# Tuning a nanobody against bacterial immunity protein 8

The target is immunity protein 8 of a bacterial polymorphic toxin system.

Target sequence: MNAEIKRLHSPDIHDLELYQPEVPEKFGFLLQVMVGPEGVDGEESFDIEVCTPKWLEETYGMNEVVIGRHHLIVREYNYQKIADTIQDFLRECTGESWIEVAEKVSRLGKWEFEDYID

Starting nanobody, numbered sequentially along the chain: QVQLVESGGGLVQAGGSLRLSCAASGRTDIIYATAWFRQAPGKEREFVAAVRWNGGTEYADSVKGRFTISRDNAKNTVFLQMNSLKPEDTAVYYCAALTDPRSVRTPENYDYWGQGTQVTVSS

Every structure here, and every verdict on whether a swap raises, lowers or preserves binding, is computed rather than measured.

## Trial 1: W53F

After W53F in the binder's CDR2, predicted affinity increases over the parent sequence. Phenylalanine keeps the tryptophan's packing against target I99, W111 and F113 but gives up its contacts with target Y116, including a backbone hydrogen bond. The smaller ring may fit this hydrophobic patch more comfortably, though the contacts alone do not explain the gain. The swap is kept.

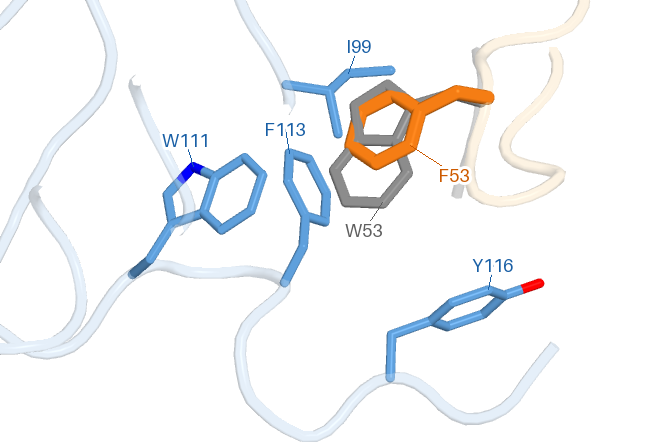
W53F beside target I99, W111, F113 and Y116, with the old side chain gray, the new one orange and target residues blue. Each close-up shows one of several predicted models, with close polar atoms joined by dashes; a bond that most other predictions lack is treated as absent in the text.

## Trial 2: D100E+P101S

Against the parent sequence, the CDR3 variant D100E+P101S loses heavily on predicted affinity. In the parent, binder D100 rests on target V40, and binder P101 nestles among target P37, G42, E44 and W98. The variant cannot be placed reliably and is dropped. Losing proline's rigid, nonpolar ring is a plausible cause, but either swap could contribute.

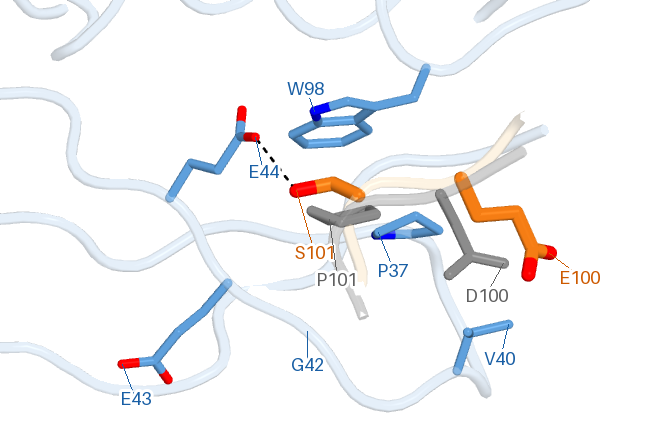
D100E+P101S near target P37, V40, G42, E44 and W98.

## Trial 3: T99V+P101F

T99V+P101F in CDR3 likely makes a far poorer binder than the parent sequence, which stays. Binder T99 only grazes target M1 and W98, whereas the proline is closely surrounded. No trustworthy binding geometry emerges, perhaps because phenylalanine is too bulky for the proline's place.

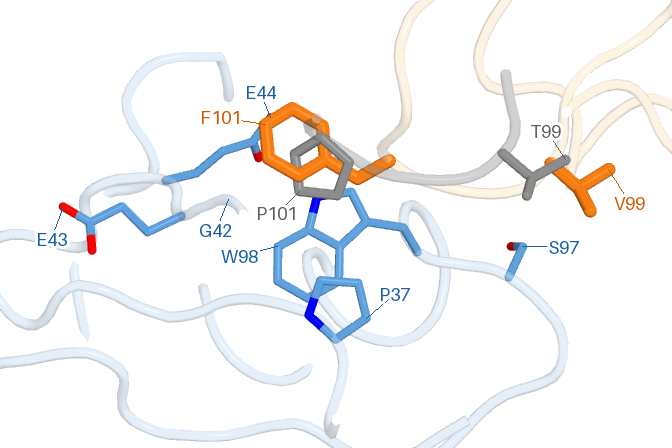
T99V+P101F with target P37, G42, E44 and W98.

## Trial 4: F53L+R102N

I'd call F53L+R102N a heavy loser for predicted binding, and it is discarded. It removes both the CDR2 ring lying against target I99, W111 and F113 and the CDR3 arginine resting on target V40. With the variant's placement uncertain, the two effects cannot be separated.

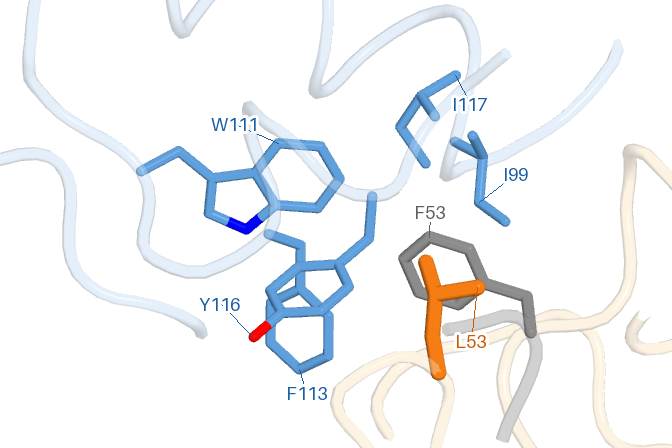
F53L beside target I99, W111, F113 and Y116.

## Trial 5: D29H+I30R

In modelled binding, the CDR1 variant D29H+I30R underperforms the parent sequence. Binder D29 sits near the like-charged target E96, so replacing it looks attractive. However, binder I30 packs against target S97, and both new residues merely brush target E96 and S97. Lost packing may outweigh any electrostatic relief. Neither swap is kept.

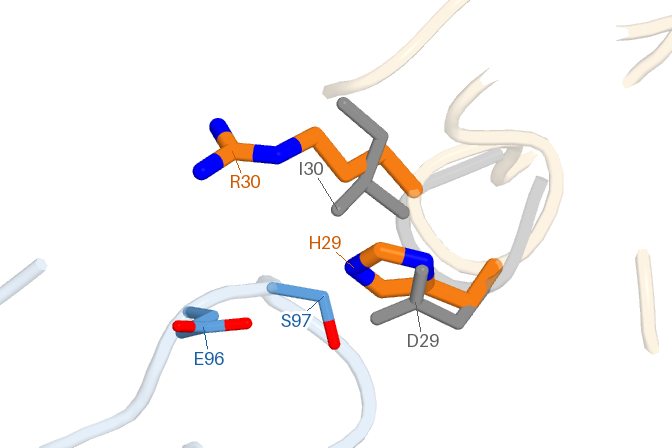
D29H+I30R next to target E96 and S97.

## Trial 6: D29Y+R102Y

Following D29Y+R102Y, predicted affinity falls sharply from that of the parent sequence. Tyrosines replace the CDR1 acid near target E96 and the flexible CDR3 arginine on target V40. The resulting complex is too uncertain for its contacts to explain the loss, and the pair is set aside.

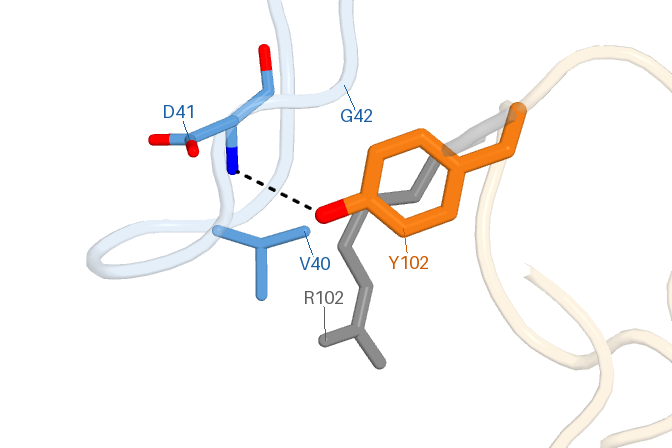
R102Y near target V40, D41 and G42.

## Trial 7: N54D+R102M

Against the parent sequence, N54D+R102M wins on predicted affinity. Both positions keep their partners: D54 in CDR2 lies against target F113 and Y116, and M102 in CDR3 against target V40, a nonpolar neighbour suited to methionine.

The new contacts appear elsewhere. Binder framework residue R71 forms a salt bridge with target D118, and binder P101 makes a backbone-to-backbone hydrogen bond with target E43. This suggests a small resettling of the interface, which cannot be credited to either swap alone. Both carry forward.

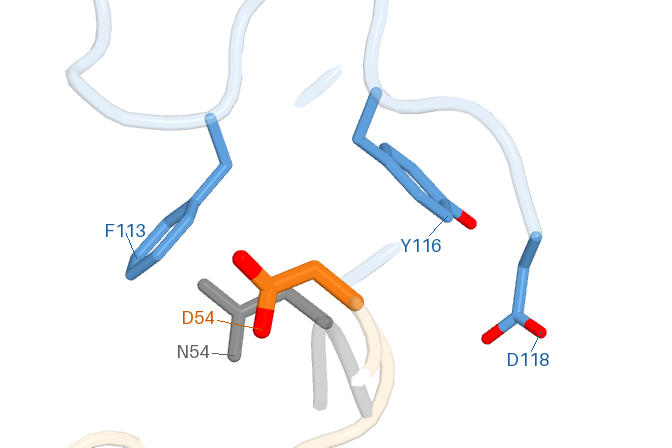
N54D with target F113, Y116 and D118.

## Trial 8: F53V

F53V likely gives a much poorer binder than the parent sequence. By now the binder's F53 spans target I99, W111, F113 and Y116, while valine reaches only target I117. Binder Y32 picks up target F113, but the salt bridge to target D118 and the proline's packing against target G42 disappear. Valine seems too small to cover the patch and hold the binder in position, so F53 stays.

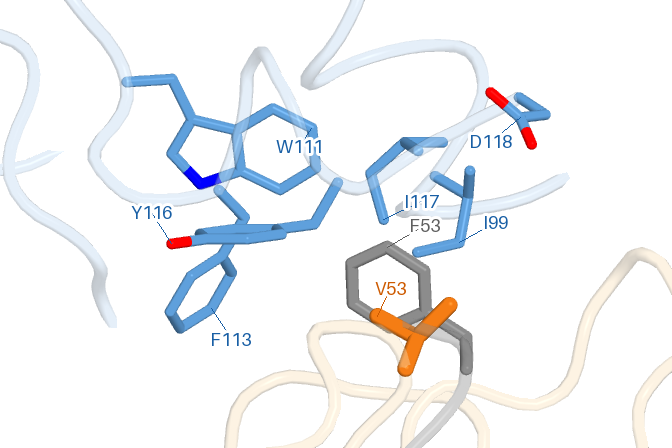
F53V among target I99, W111, F113, Y116 and I117.

## Trial 9: Y32R+F53Y

I'd call Y32R+F53Y a loser for predicted binding, by a wide margin. In the parent, CDR1 residue Y32 hydrogen-bonds to target E44 and lies against both it and target W98. Arginine could in principle pair with that glutamate, yet no reliable complex results. The missing ring at binder position 32 or the extra hydroxyl at 53 could be responsible. Both swaps are dropped.

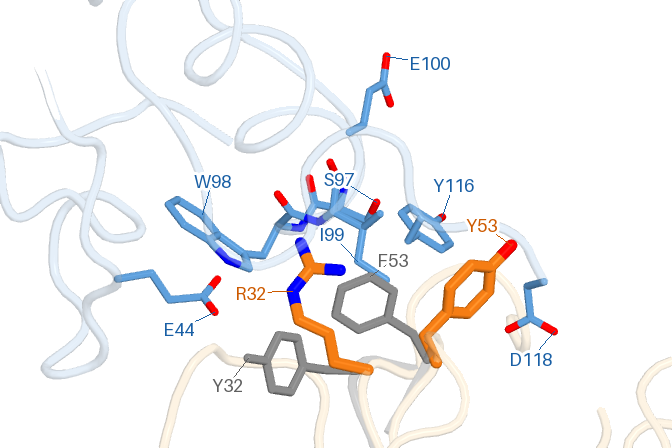
Y32R+F53Y laid onto the earlier design's pose, near target E44, W98, I99 and Y116.

## Trial 10: T99E+D100F

The CDR3 variant T99E+D100F outperforms the parent sequence in computed binding. Binder D100 touches only target V40, whereas F100 covers target M1, P37 and V40, a nonpolar cluster that should suit a ring better than a carboxylate. Binder position 99 stays at the fringe of the interface.

Elsewhere, binder R27 gains a hydrogen bond to the backbone of target E96, and binder M102 leaves target V40. The broader packing is a plausible explanation, though neither swap is tested alone. Both join the parent sequence.

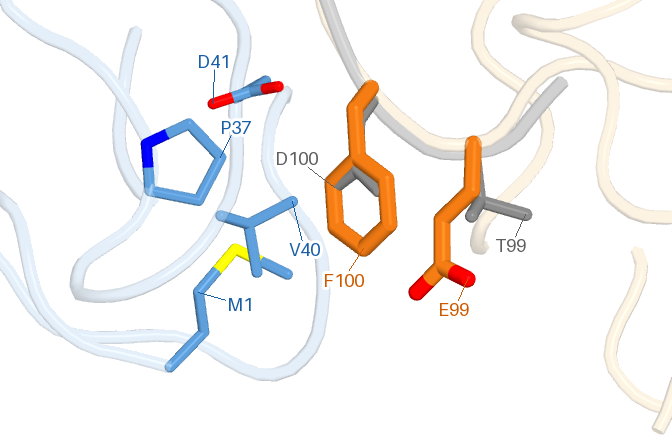
T99E+D100F beside target M1, P37, V40 and D41.

## Trial 11: Y32L

With Y32L in CDR1, expected affinity decreases relative to the parent sequence. Leucine retains target W98 and adds target I99, but loses both the hydrogen bond and the packing with target E44. Tyrosine apparently does two jobs, offering a nonpolar face and a polar tip, and leucine can do only one. The binder keeps Y32.

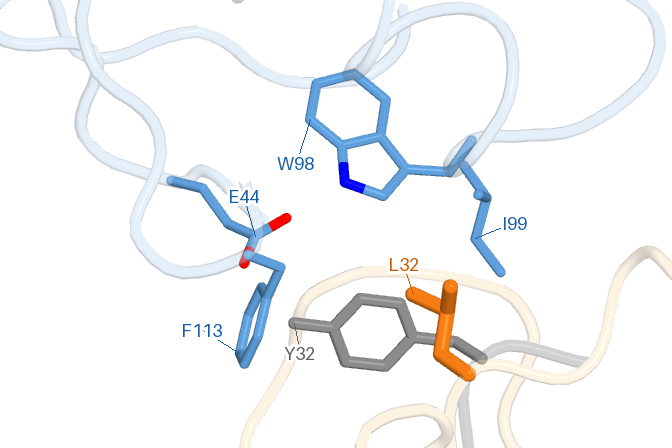
Y32L with target E44, W98, I99 and F113.

## Trial 12: F53M+P101F

Against the parent sequence, F53M+P101F loses badly on predicted affinity and is discarded. A flexible chain replaces the CDR2 ring on the target's aromatic patch, while a bulky ring replaces the CDR3 proline beside target G42, E43 and E44. Disturbing both sites may be why no dependable placement is found.

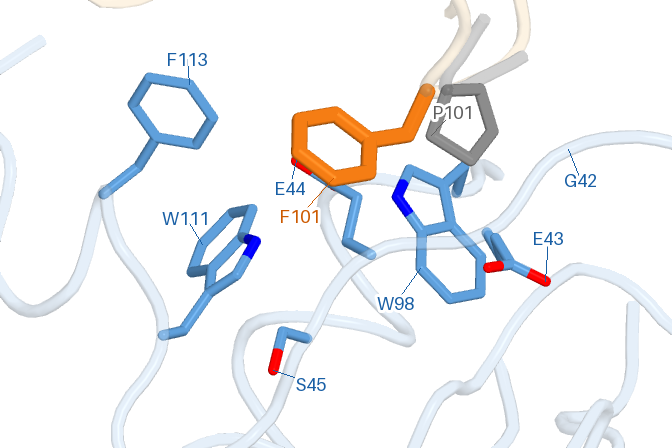
P101F overlaid on the earlier design's pose, with target G42, E43, E44 and W98.

## Trial 13: R27A+D54V

R27A+D54V likely yields a far weaker binder than the parent sequence. Alanine in CDR1 loses the hydrogen bond to target E96 and makes no lasting contact. Valine in CDR2 packs against target I99, W111 and F113, while binder F53 loses the latter two. Binder I30 also leaves target S97, although binder Y32 gains target I99. The valine may be competing with its own neighbour for the patch, but the lost arginine could matter too. Neither swap is kept.

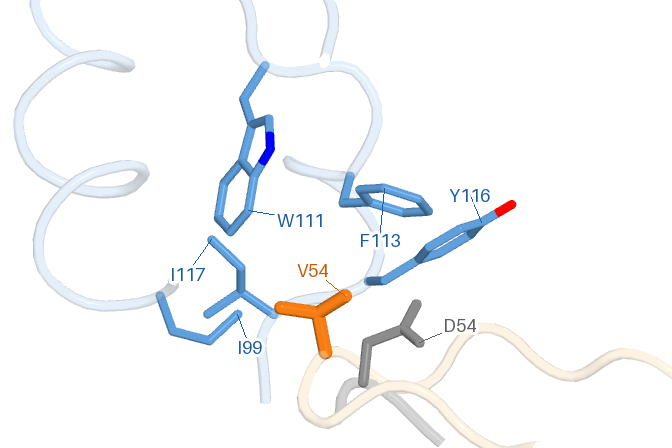
D54V near target I99, W111, F113 and Y116.

## Trial 14: D54S+P101I

I'd call D54S+P101I a severe loser in modelled binding, so the parent sequence stands. Serine shortens the CDR2 side chain facing target F113 and Y116. Isoleucine keeps binder position 101 nonpolar but frees its backbone. The variant has no convincing binding mode, which hints that hydrophobicity alone cannot replace proline, although the second swap clouds that reading.

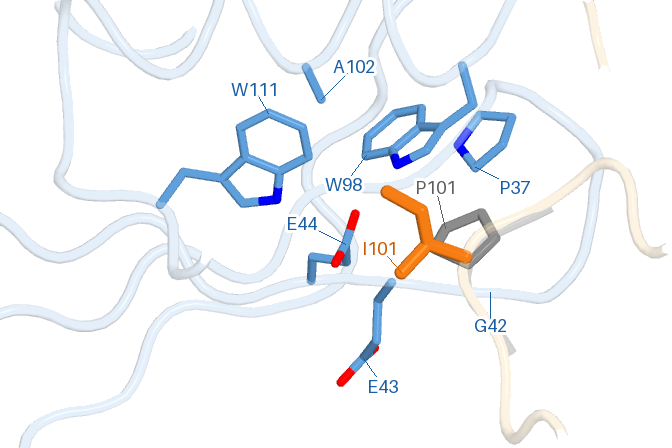
P101I set onto the earlier design's pose, among target P37, G42, E43, E44 and W98.

## Trial 15: E99Q

The E99Q variant's predicted binding parallels that of the parent sequence. This CDR3 glutamate only skims target M1 and W98, and glutamine skims just the latter. The negative charge therefore seems unimportant, which fits the idea that binder F100 drives the gain in trial 10 without proving it. The parent retains E99.

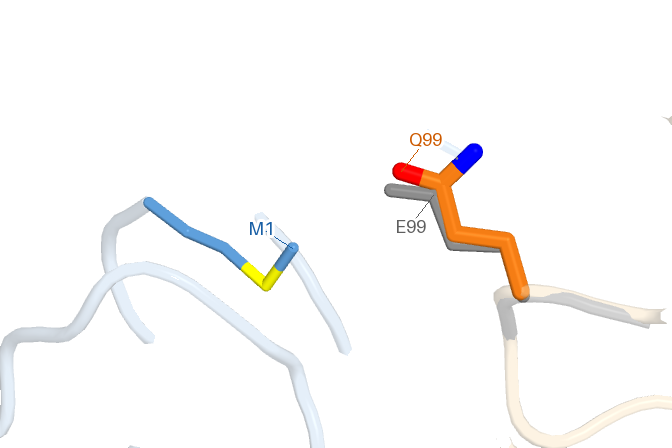
E99Q beside target M1.

## Trial 16: R27M+P101D

After R27M+P101D, predicted affinity drops far below that of the parent sequence. Methionine lacks the CDR1 arginine's side-chain donors for the backbone of target E96. Aspartate in CDR3 would bring negative charge close to target E43 and E44. Repulsion is only an inference, since the variant cannot be positioned with confidence. The pair is rejected.

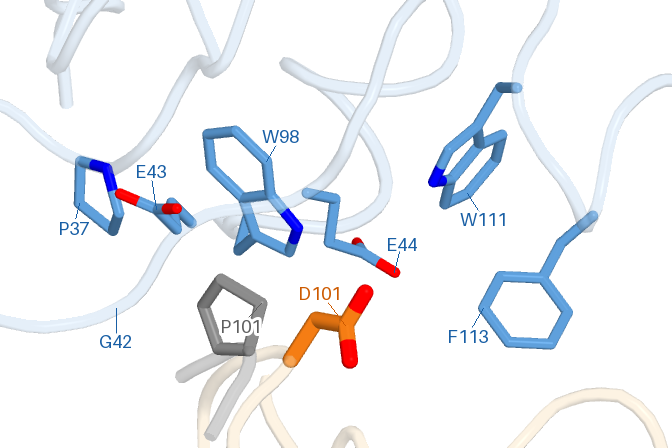
P101D laid onto the earlier design's pose, near target G42, E43, E44 and W98.

## Trial 17: F53L+P101E

Against the parent sequence, F53L+P101E loses greatly on computed affinity and is not kept. Leucine removes the CDR2 aromatic ring, and glutamate again puts an acid where the CDR3 proline meets target E43 and E44. Either could account for the lack of a well-defined complex.

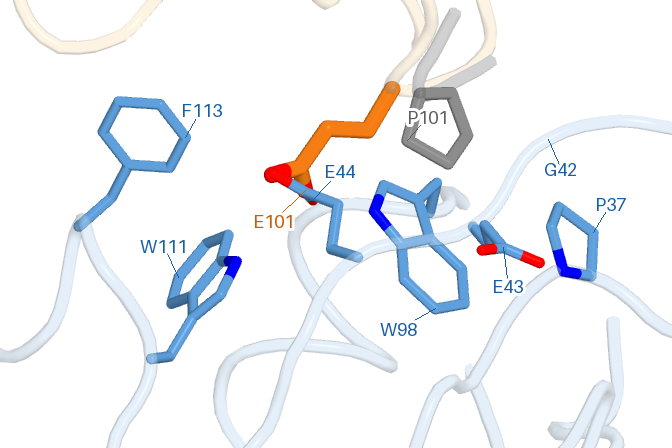
P101E overlaid on the earlier design's pose, with target P37, E43, E44 and W98.

## Trial 18: F53D

F53D likely makes a far poorer binder than the parent sequence, and no credible bound arrangement emerges. A small, charged side chain replaces the CDR2 ring covering target I99, W111, F113 and Y116. Aspartate would probably pay dearly to shed its water there while offering little packing in return. The binder keeps F53.

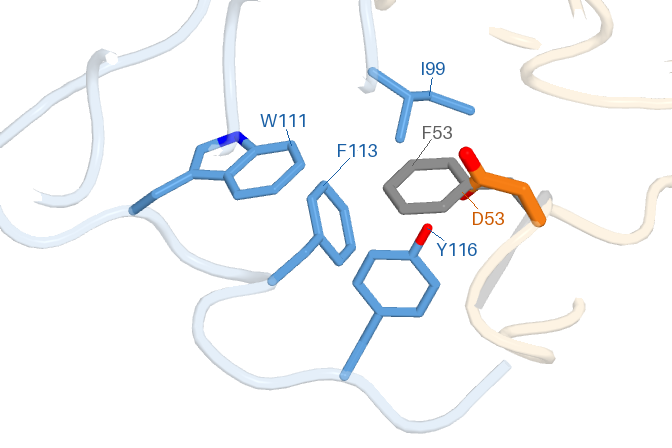
F53D set onto the earlier design's pose, beside target I99, W111, F113 and Y116.

## The best design and what the target wants

The best design carries W53F+N54D+T99E+D100F+R102M. It is predicted to bind far better than the starting nanobody, with a confidently modelled interface.

Final sequence: QVQLVESGGGLVQAGGSLRLSCAASGRTDIIYATAWFRQAPGKEREFVAAVRFDGGTEYADSVKGRFTISRDNAKNTVFLQMNSLKPEDTAVYYCAALEFPMSVRTPENYDYWGQGTQVTVSS

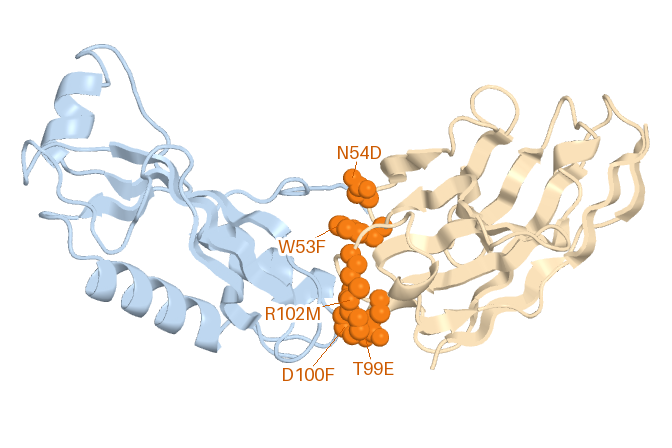
The whole final complex, with the target pale blue, the binder pale orange and side chains that differ from the start as orange spheres.

The predictions favor phenylalanine at binder position 53, against target I99, W111, F113 and Y116. It does better than tryptophan and far better than valine or aspartate. At binder position 32 they favor tyrosine over leucine, apparently because it both hydrogen-bonds to target E44 and packs against target W98.

In CDR3, they favor proline at 101, beside target P37, G42, E43, E44 and W98. Every variant lacking it fares far worse, although each also carries a second swap. Paired swaps likewise support an aromatic ring at binder position 100 for target M1, P37 and V40, and binder D54 together with M102, which ends up against target D41 and G42. Binder position 99 accepts glutamate or glutamine about equally. In CDR1, R27 and I30 appear worth keeping for their contacts with target E96 and S97.

On the binder, the predictions argue against small or acidic residues at 53, losing the hydrogen bond at 32 and replacing P101. More tentatively, they disfavor a nonpolar residue at 54 that competes with F53 for the target's aromatic patch.